# Mutating a minibinder against a phosphatidylethanolamine-binding protein

The target is a phosphatidylethanolamine-binding protein from Bdelloidea.

Target sequence: MINEISSDVSYLINQINEIINNKNILEIIYEDEKINGNNCLTKEQTQQKPTIKMSQHYQNNKYLTLIMIDPDAPSSDQPITGPFIHWMLTNFQENNEIDGLSICPYMGPGPRPGTGRHRYIFLLYESTEQIKEEKTFNDIPQRRKFPLMKFVSDNNLQLLDVTLFTVDAC

Starting binder sequence: NPLTGYSMTEEEYKEYYEELFKAYEEFYAPKGMSIDEIFDAMLEDLEDDEQAVAFLKKFRKELQ

This is the structural model for those sequences.
């Protein structure tokens, strides 16, 4: 039977390609570099969490969730531990700076050499109700094979915007 | 603070790594890899995770 992880990632990638070219709600900025879906960054540039900004035209009373994942863990050829979750902010609303609850603290890209190109994907979701808070997590096992589609479904999250950058792990 | 980090118990780590090994098995066994070769691949992938390495070496011995 087809690998369930591959099916979920393929579905997500199709949504990303459709949305990333048609939406401009989420702005991600590392130092002075704005992410546009085509950036190739170094792990050194991304060690600290980025600045998150919402478009001035987004005005909504819904709750927001931001998720950062790497579906290419441990490598793009054998992504057995993907998606790996690098960051999750929940239950915030639009403002100039995002101060939401960090359910999963930011963990910068650190791909092991020889593992190929890794995609670091930012997914912005909205919901009409707050996500019931779960305990925060930071353990590496809890970040591997993060059940993204189940989390989205269980919390009735609707995808608003997406962007990404890559890191080449030579 | 009730939102402070959740740490996995020893039993939870064991269950997790056994399930992760199953995922490796599902990926590699159809490609003709032996159980030992699959363990070697998993240990290489997780080499920087000392906790993972310790559990996997123990689990490998238990599967004899």
């Amino acid at each position: 039977m087809i690998n369930e992880i591959s099916s979920d990632v393929s579905y997500l990638i199709n949504q990303i390609n459709e949305i990333i070219n048609n939406k401009n709600i989420l702005e991600i900025i590392y130092e002075d570099e704005k992410i546009n879906g085509n950036n190739c960054l170094t792990k050194e540039q991304t060690q600290q969490k980025p600045t998150i900004k919402m478009s001035q035209h987004y005005q909504n009373n819904k709750y927001l969730t931001l998720i950062m994942i790497d579906p290419d863990a441990p490598s793009s050829d054998q992504p057995i531990t993907g998606p790996f979750i690098h960051w999750m902010l929940t239950n915030f609303q639009e403002n100039n700076e995002i101060d939401g609850l960090s359910i999963c603290p930011y963990m910068g890209p650190g791909p092991r050499p020889g593992t190929g190109r890794h995609r670091y994907i930012f997914l912005l979701y909205e919901s009409t109700e707050q996500i019931k808070e779960e305990k925060t997590f930071n353990d590496i096992p809890q970040r591997r094979k993060f059940p993204l589609m189940k989390f989205v479904s269980d919390n009735n999250l609707q995808l608003l915007d997406v962007t990404l950058f890559t890191v080449d792990a030579c | 603070n009730p939102l402070t980090g959740y740490s996995m118990t020893e039993e939870e780590y064991k269950e997790y790594y056994e399930e992760l090994f199953k995922a490796y098995e599902e990926f590699y066994a159809p490609k003709g890899m032996s159980i030992d070769e699959i363990f070697d691949a998993m240990l290489e992938d997780l080499e920087d995770d000392e906790q993972a390495v310790a559990f996997l070496k123990k689990f490998r011995k238990e599967l004899q």

All structures here are computed, and each change in binding reflects how a prediction model rates the variant's interface, not a measurement.

## Step 1

The binder's mutations are threonine 4 to histidine, tyrosine 6 to leucine and phenylalanine 27 to aspartate. Thr4 grazes target Thr136, while Tyr6 rests against target Lys135 and Gln142 and shares a backbone hydrogen bond with Thr136. Phe27, in helix 1, covers target Gln78 and Ile80.

Predicted affinity falls sharply, and the binder cannot be placed reliably. A charge beside nonpolar Ile80 may be partly responsible.

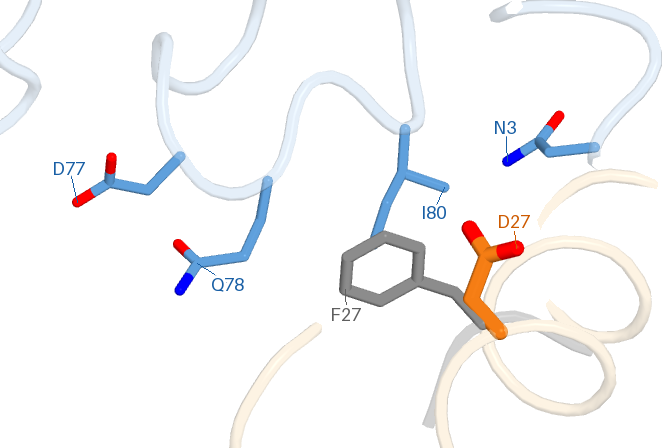
Phenylalanine 27 (gray) to aspartate (orange), overlaid on the baseline pose, with target residues including Gln78 and Ile80 in blue. Here and below, any dashes link polar atoms that lie close in one sampled model; the description keeps to bonds found in a majority of the models.

## Step 2

This step changes phenylalanine 27 to tryptophan and leucine 46 to proline. Phe27 lies against target Gln78 and Ile80, and Leu46, in helix 2, brushes target Arg144.

The variant is predicted to bind far more weakly, with no dependable bound arrangement. Proline may distort the helix, and tryptophan may be too bulky.

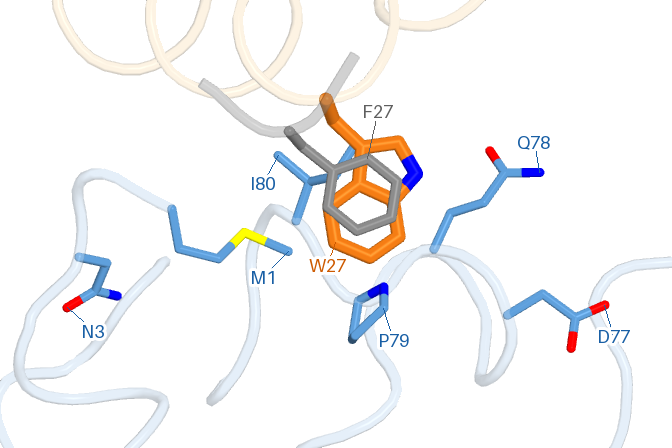
Phenylalanine 27 to tryptophan, near target Gln78, Pro79 and Ile80.

## Step 3

Tyrosine 16 to phenylalanine comes with aspartate 45 to tryptophan. Tyr16, in helix 1, contacts target Pro141 and Arg144 and hydrogen-bonds to the Pro141 backbone. Asp45, in helix 2, sits against target Pro74.

Computed binding goes down steeply, leaving the interface uncertain. Both mutations remove polar groups, but their effects cannot be separated.

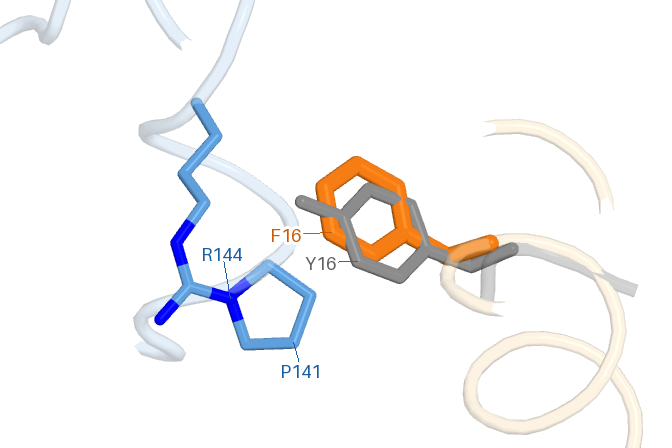
Tyrosine 16 to phenylalanine, overlaid on the baseline pose beside target Pro141 and Arg144.

## Step 4

Tyrosine 16 to phenylalanine now accompanies aspartate 45 to valine and leucine 46 to phenylalanine. Tyr16 meets target Pro141 and Arg144, Asp45 meets target Pro74, and Leu46 just reaches Arg144.

Predicted affinity falls, and the binder's placement is again unreliable. Like step 3, this removes an acid near target Arg112, which may weaken electrostatic attraction.

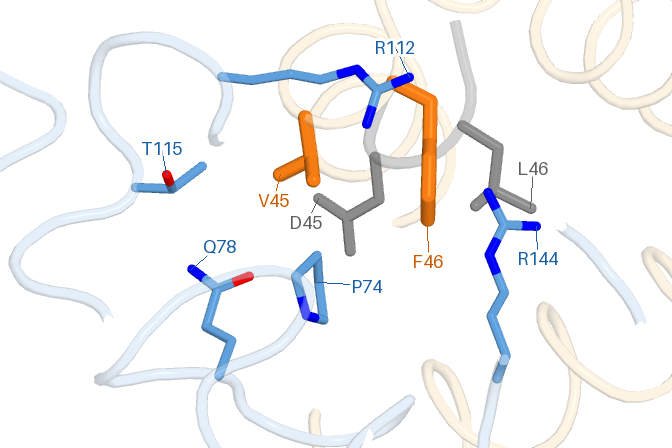
Aspartate 45 to valine and leucine 46 to phenylalanine, with target Pro74, Arg112 and Arg144.

## Step 5

The mutations are phenylalanine 27 to leucine, glutamate 44 to phenylalanine and aspartate 48 to threonine. Phe27 covers target Gln78 and Ile80, while both acids lightly touch target Arg112.

Together they are expected to reduce affinity greatly. No trustworthy complex emerges, possibly because two negative charges disappear from around that arginine.

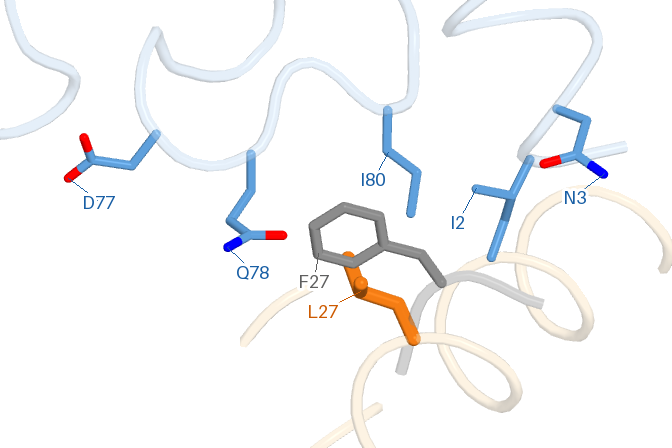
Phenylalanine 27 to leucine, near target Ile2, Gln78 and Ile80.

## Step 6

Two binder loop residues change: tyrosine 6 to glutamate and glutamate 47 to glutamine. Tyr6 engages target Lys135, Thr136 and Gln142, and Glu47 leans on target Arg112.

Computed binding holds about level, and the starting design remains the baseline. Gln47 keeps the Arg112 contact, but Glu6 only grazes target Asp139, and binder Gly5 loses its hydrogen bond to Thr136. The lost contacts may matter little, or Gln47 may compensate.

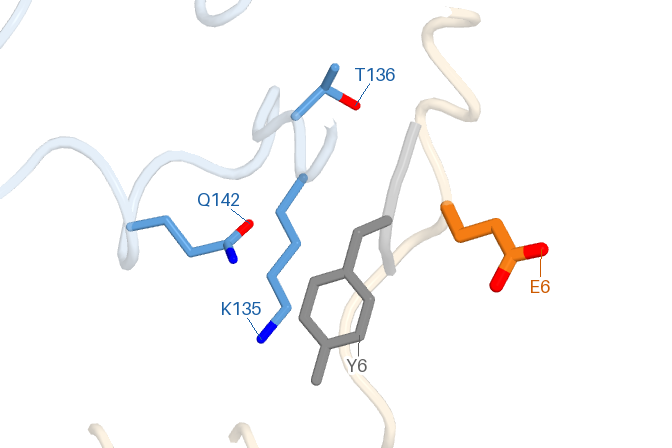
Tyrosine 6 to glutamate, with target Lys135, Thr136 and Gln142.

## Step 7

This step combines leucine 3 to asparagine, tyrosine 24 to phenylalanine and tyrosine 28 to leucine. Leu3 makes a backbone hydrogen bond to target Thr136. Both tyrosines, in helix 1, press on target Ile80, and Tyr28 also meets target Gln78.

Predicted affinity drops a long way, and the new contacts are uncertain. The paired tyrosines may fit around Ile80 in a way their replacements cannot.

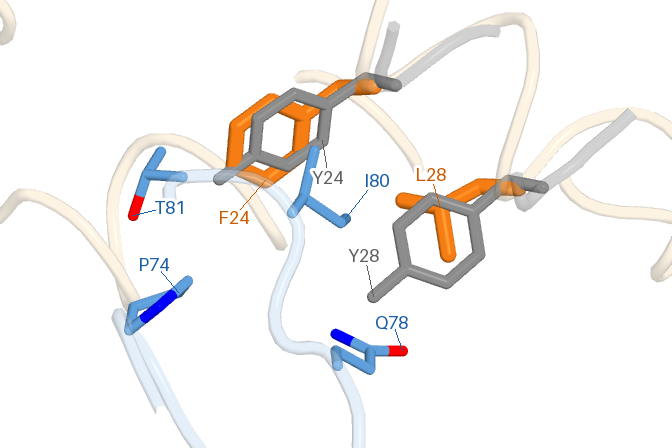
Tyrosine 24 to phenylalanine and tyrosine 28 to leucine, near target Gln78 and Ile80.

## Step 8

Leucine 20 to valine is paired with aspartate 48 to leucine. Leu20, in helix 1, rests on target Thr81, and Asp48, in a loop, skims target Arg112.

Much weaker binding is predicted, without a clear placement. Valine may be too short to reach Thr81, and an acid near Arg112 is again lost.

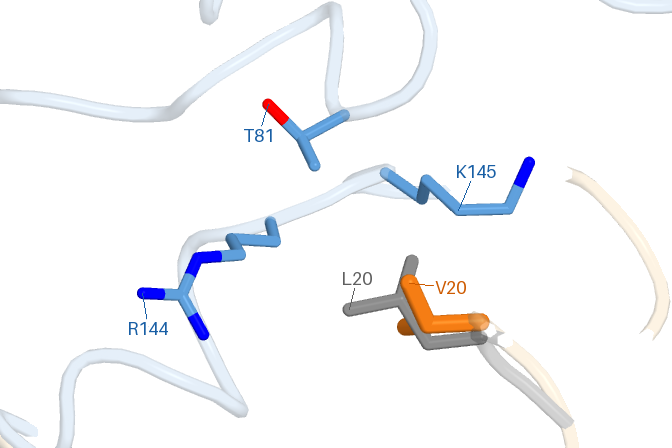
Leucine 20 to valine, overlaid on the baseline pose near target Thr81, Arg144 and Lys145.

## Step 9

Helix 1 takes two mutations, alanine 23 to aspartate and phenylalanine 27 to valine. Ala23 scarcely reaches target Ile80 and Lys145, while Phe27 covers target Gln78 and Ile80.

Predicted affinity rises, and this variant becomes the baseline. Asp23 forms a salt bridge with Lys145, and Val27 nestles against target Ile2 and Ile80, although binder Gly5 loses its bond to target Thr136. The charge pair, the nonpolar fit or both could explain the gain.

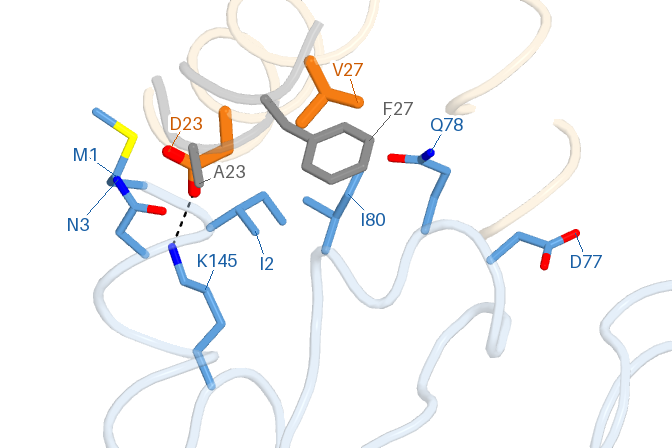
Phenylalanine 27 to valine and alanine 23 to aspartate, with target Ile2, Ile80 and Lys145.

## Step 10

In helix 2, the mutations are glutamate 44 to tyrosine and leucine 46 to glutamine. In the new baseline, Glu44 holds target Arg112 through a salt bridge and a backbone hydrogen bond. Leu46 brushes target Arg144.

Computed binding goes down heavily, with no reliable complex. An aromatic ring may fit poorly at position 44, or Leu46 may help support the binder's fold.

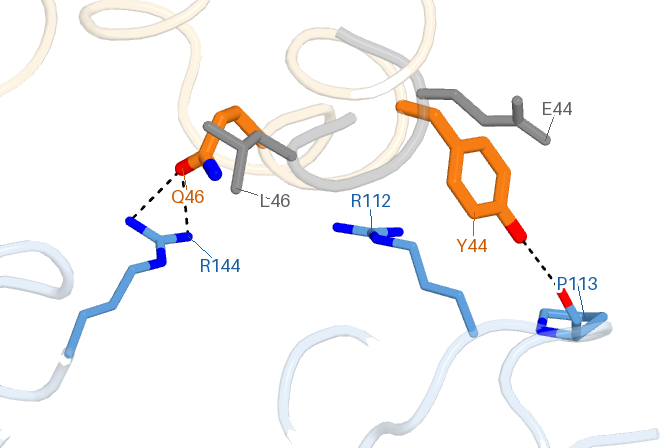
Glutamate 44 to tyrosine and leucine 46 to glutamine, near target Arg112, Pro113 and Arg144.

## Step 11

Next come threonine 4 to isoleucine, lysine 31 to phenylalanine and glutamate 44 to serine. Thr4 now makes a backbone hydrogen bond to target Thr136, Lys31 grazes target Gln78, and Glu44 pairs with target Arg112.

The set is expected to reduce affinity severely, and the binder's position is unresolved. Serine offers Arg112 no charge and little surface, which may contribute.

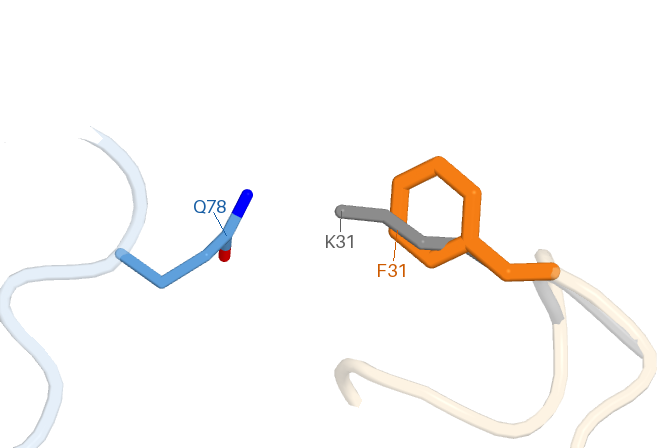
Lysine 31 to phenylalanine, overlaid on the baseline pose beside target Gln78.

## Step 12

This variant carries tyrosine 17 to leucine, tyrosine 24 to isoleucine and aspartate 45 to tyrosine. Tyr17 skims target Pro141 and Arg144, and Tyr24 presses on target Ile80. Asp45 contacts target Pro74 and, in this baseline, forms a salt bridge with target Arg112.

Predicted affinity falls steeply, and no convincing interface forms. Losing the salt bridge or the ring against Ile80 is a plausible cause.

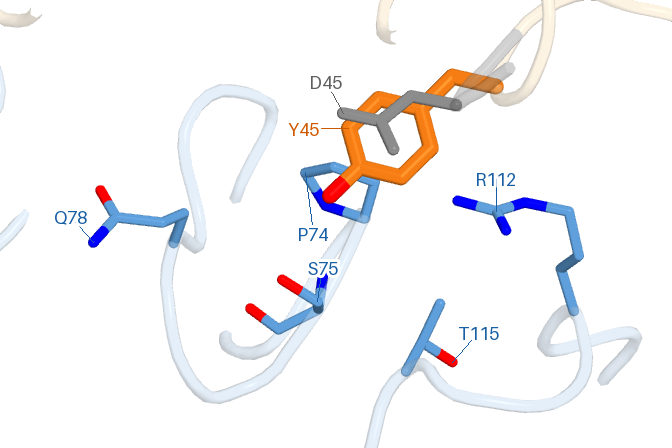
Aspartate 45 to tyrosine, overlaid on the baseline pose near target Pro74 and Arg112.

## Step 13

The mutations are aspartate 23 to glutamate, valine 27 to tyrosine and lysine 58 to arginine. Asp23 pairs with target Lys145, and Val27 meets target Ile2 and Ile80. Lys58, in helix 3, has no consistent target partner.

The variant is predicted to bind much more weakly. Yet Glu23 keeps the salt bridge, Tyr27 contacts target Gln78 and Ile80, and Arg58 stays unengaged. The lost Ile2 contact hints that valine fits better, but the contacts do not explain so large a drop.

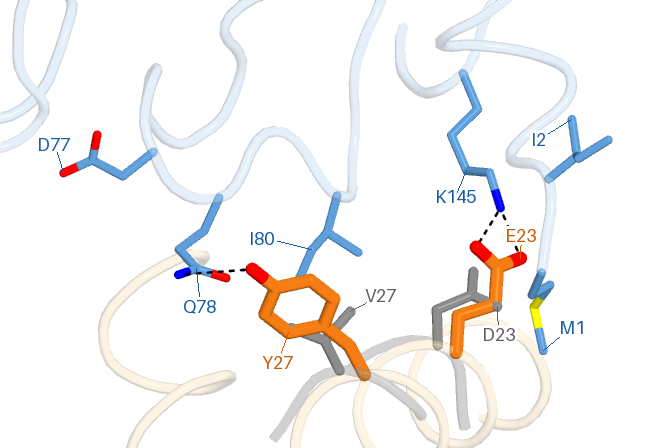
Valine 27 to tyrosine and aspartate 23 to glutamate, with target Ile2, Gln78, Ile80 and Lys145.

## Step 14

This step joins threonine 4 to asparagine, alanine 41 to glutamine and glutamate 44 to leucine in one variant. Thr4 hydrogen-bonds to target Thr136, Ala41 has no regular target contact, and Glu44 pairs with target Arg112.

Computed binding goes up, so all three enter the baseline. Leu44 keeps the backbone hydrogen bond and lies along Arg112, which Gln41 just touches. Asn4 makes no lasting contact, and binder Val27 leaves target Ile2. Leucine against the arginine's hydrocarbon stem may make up for the lost salt bridge.

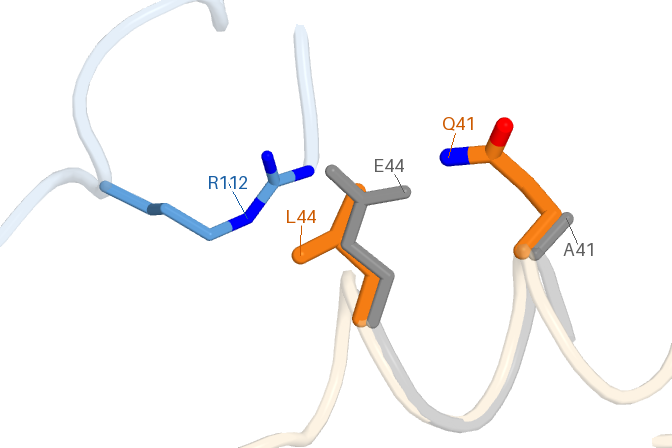
Glutamate 44 to leucine and alanine 41 to glutamine, beside target Arg112.

## Step 15

Leucine 3 to lysine comes with tyrosine 17 to phenylalanine and aspartate 45 to alanine. Leu3 now lacks a stable contact, Tyr17 skims target Pro141 and Arg144, and Asp45 engages target Pro74 and Arg112.

A large fall in predicted affinity follows, with the binder's placement in doubt. Alanine cannot keep the salt bridge to Arg112, perhaps a serious loss with binder Glu44 already gone.

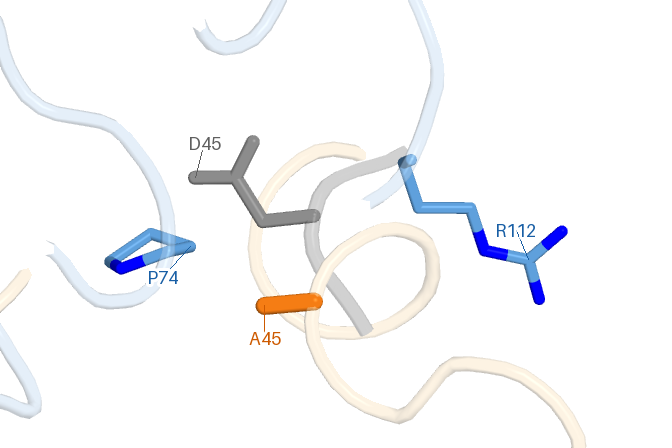
Aspartate 45 to alanine, with target Pro74 and Arg112.

## Step 16

In helix 1, the mutations are tyrosine 13 to arginine and tyrosine 16 to alanine. Tyr13 hydrogen-bonds to target Asp139 and touches target Pro141, while Tyr16 lies against target Pro141 and Arg144.

The pair is expected to enhance affinity, and both are kept. Arg13 forms a salt bridge with Asp139, and Ala16 hardly reaches Pro141. Binder Tyr6, Tyr17 and Leu46 now settle against target Lys135, Pro141 and Arg144, respectively. The charge pair may anchor the helix, while the smaller side chain may let its neighbors approach.

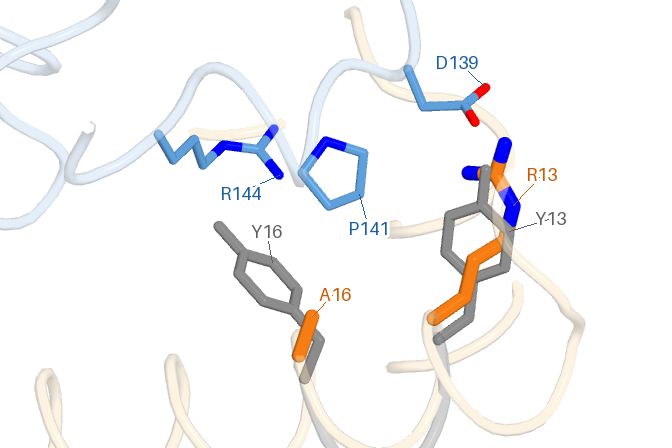
Tyrosine 13 to arginine and tyrosine 16 to alanine, with target Asp139, Pro141 and Arg144.

## The resulting design

The best design combines steps 9, 14 and 16 and is predicted to bind far more tightly than the start, with a confidently modelled interface.

Final sequence: NPLNGYSMTEEERKEAYEELFKDYEEVYAPKGMSIDEIFDQMLLDLEDDEQAVAFLKKFRKELQ

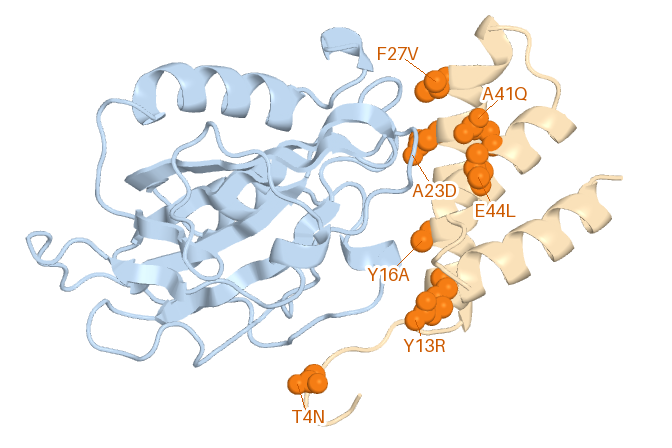
The final complex, with the target pale blue, the binder pale orange and side chains that differ from the start as orange spheres.

## What this target wants

Every step changes several residues, so preferences at single positions are inferences.

The predictions favor complementary charges: binder Arg13, Asp23, Asp45 and Asp49 pair with target Asp139, Lys145, Arg112 and Arg144, respectively.

They also favor close nonpolar contact. Binder Tyr24, Tyr28 and a compact Val27 gather around target Ile80, while binder leucines 20, 44 and 46 meet target Thr81, Arg112 and Arg144. Binder Met8 and Tyr17 cover target Pro141, with a small residue at position 16. Binder Asn4 and Tyr6 add backbone hydrogen bonds to target Thr136, though this loop appears more tolerant of change.

The predictions argue most consistently against replacing binder Asp45, since all four variants that do so lose computed affinity. They also caution against replacing binder Leu20, Tyr24, Tyr28, Leu46 or Asp48, placing an aromatic ring or serine at position 44, and putting a charge or anything larger than valine at position 27.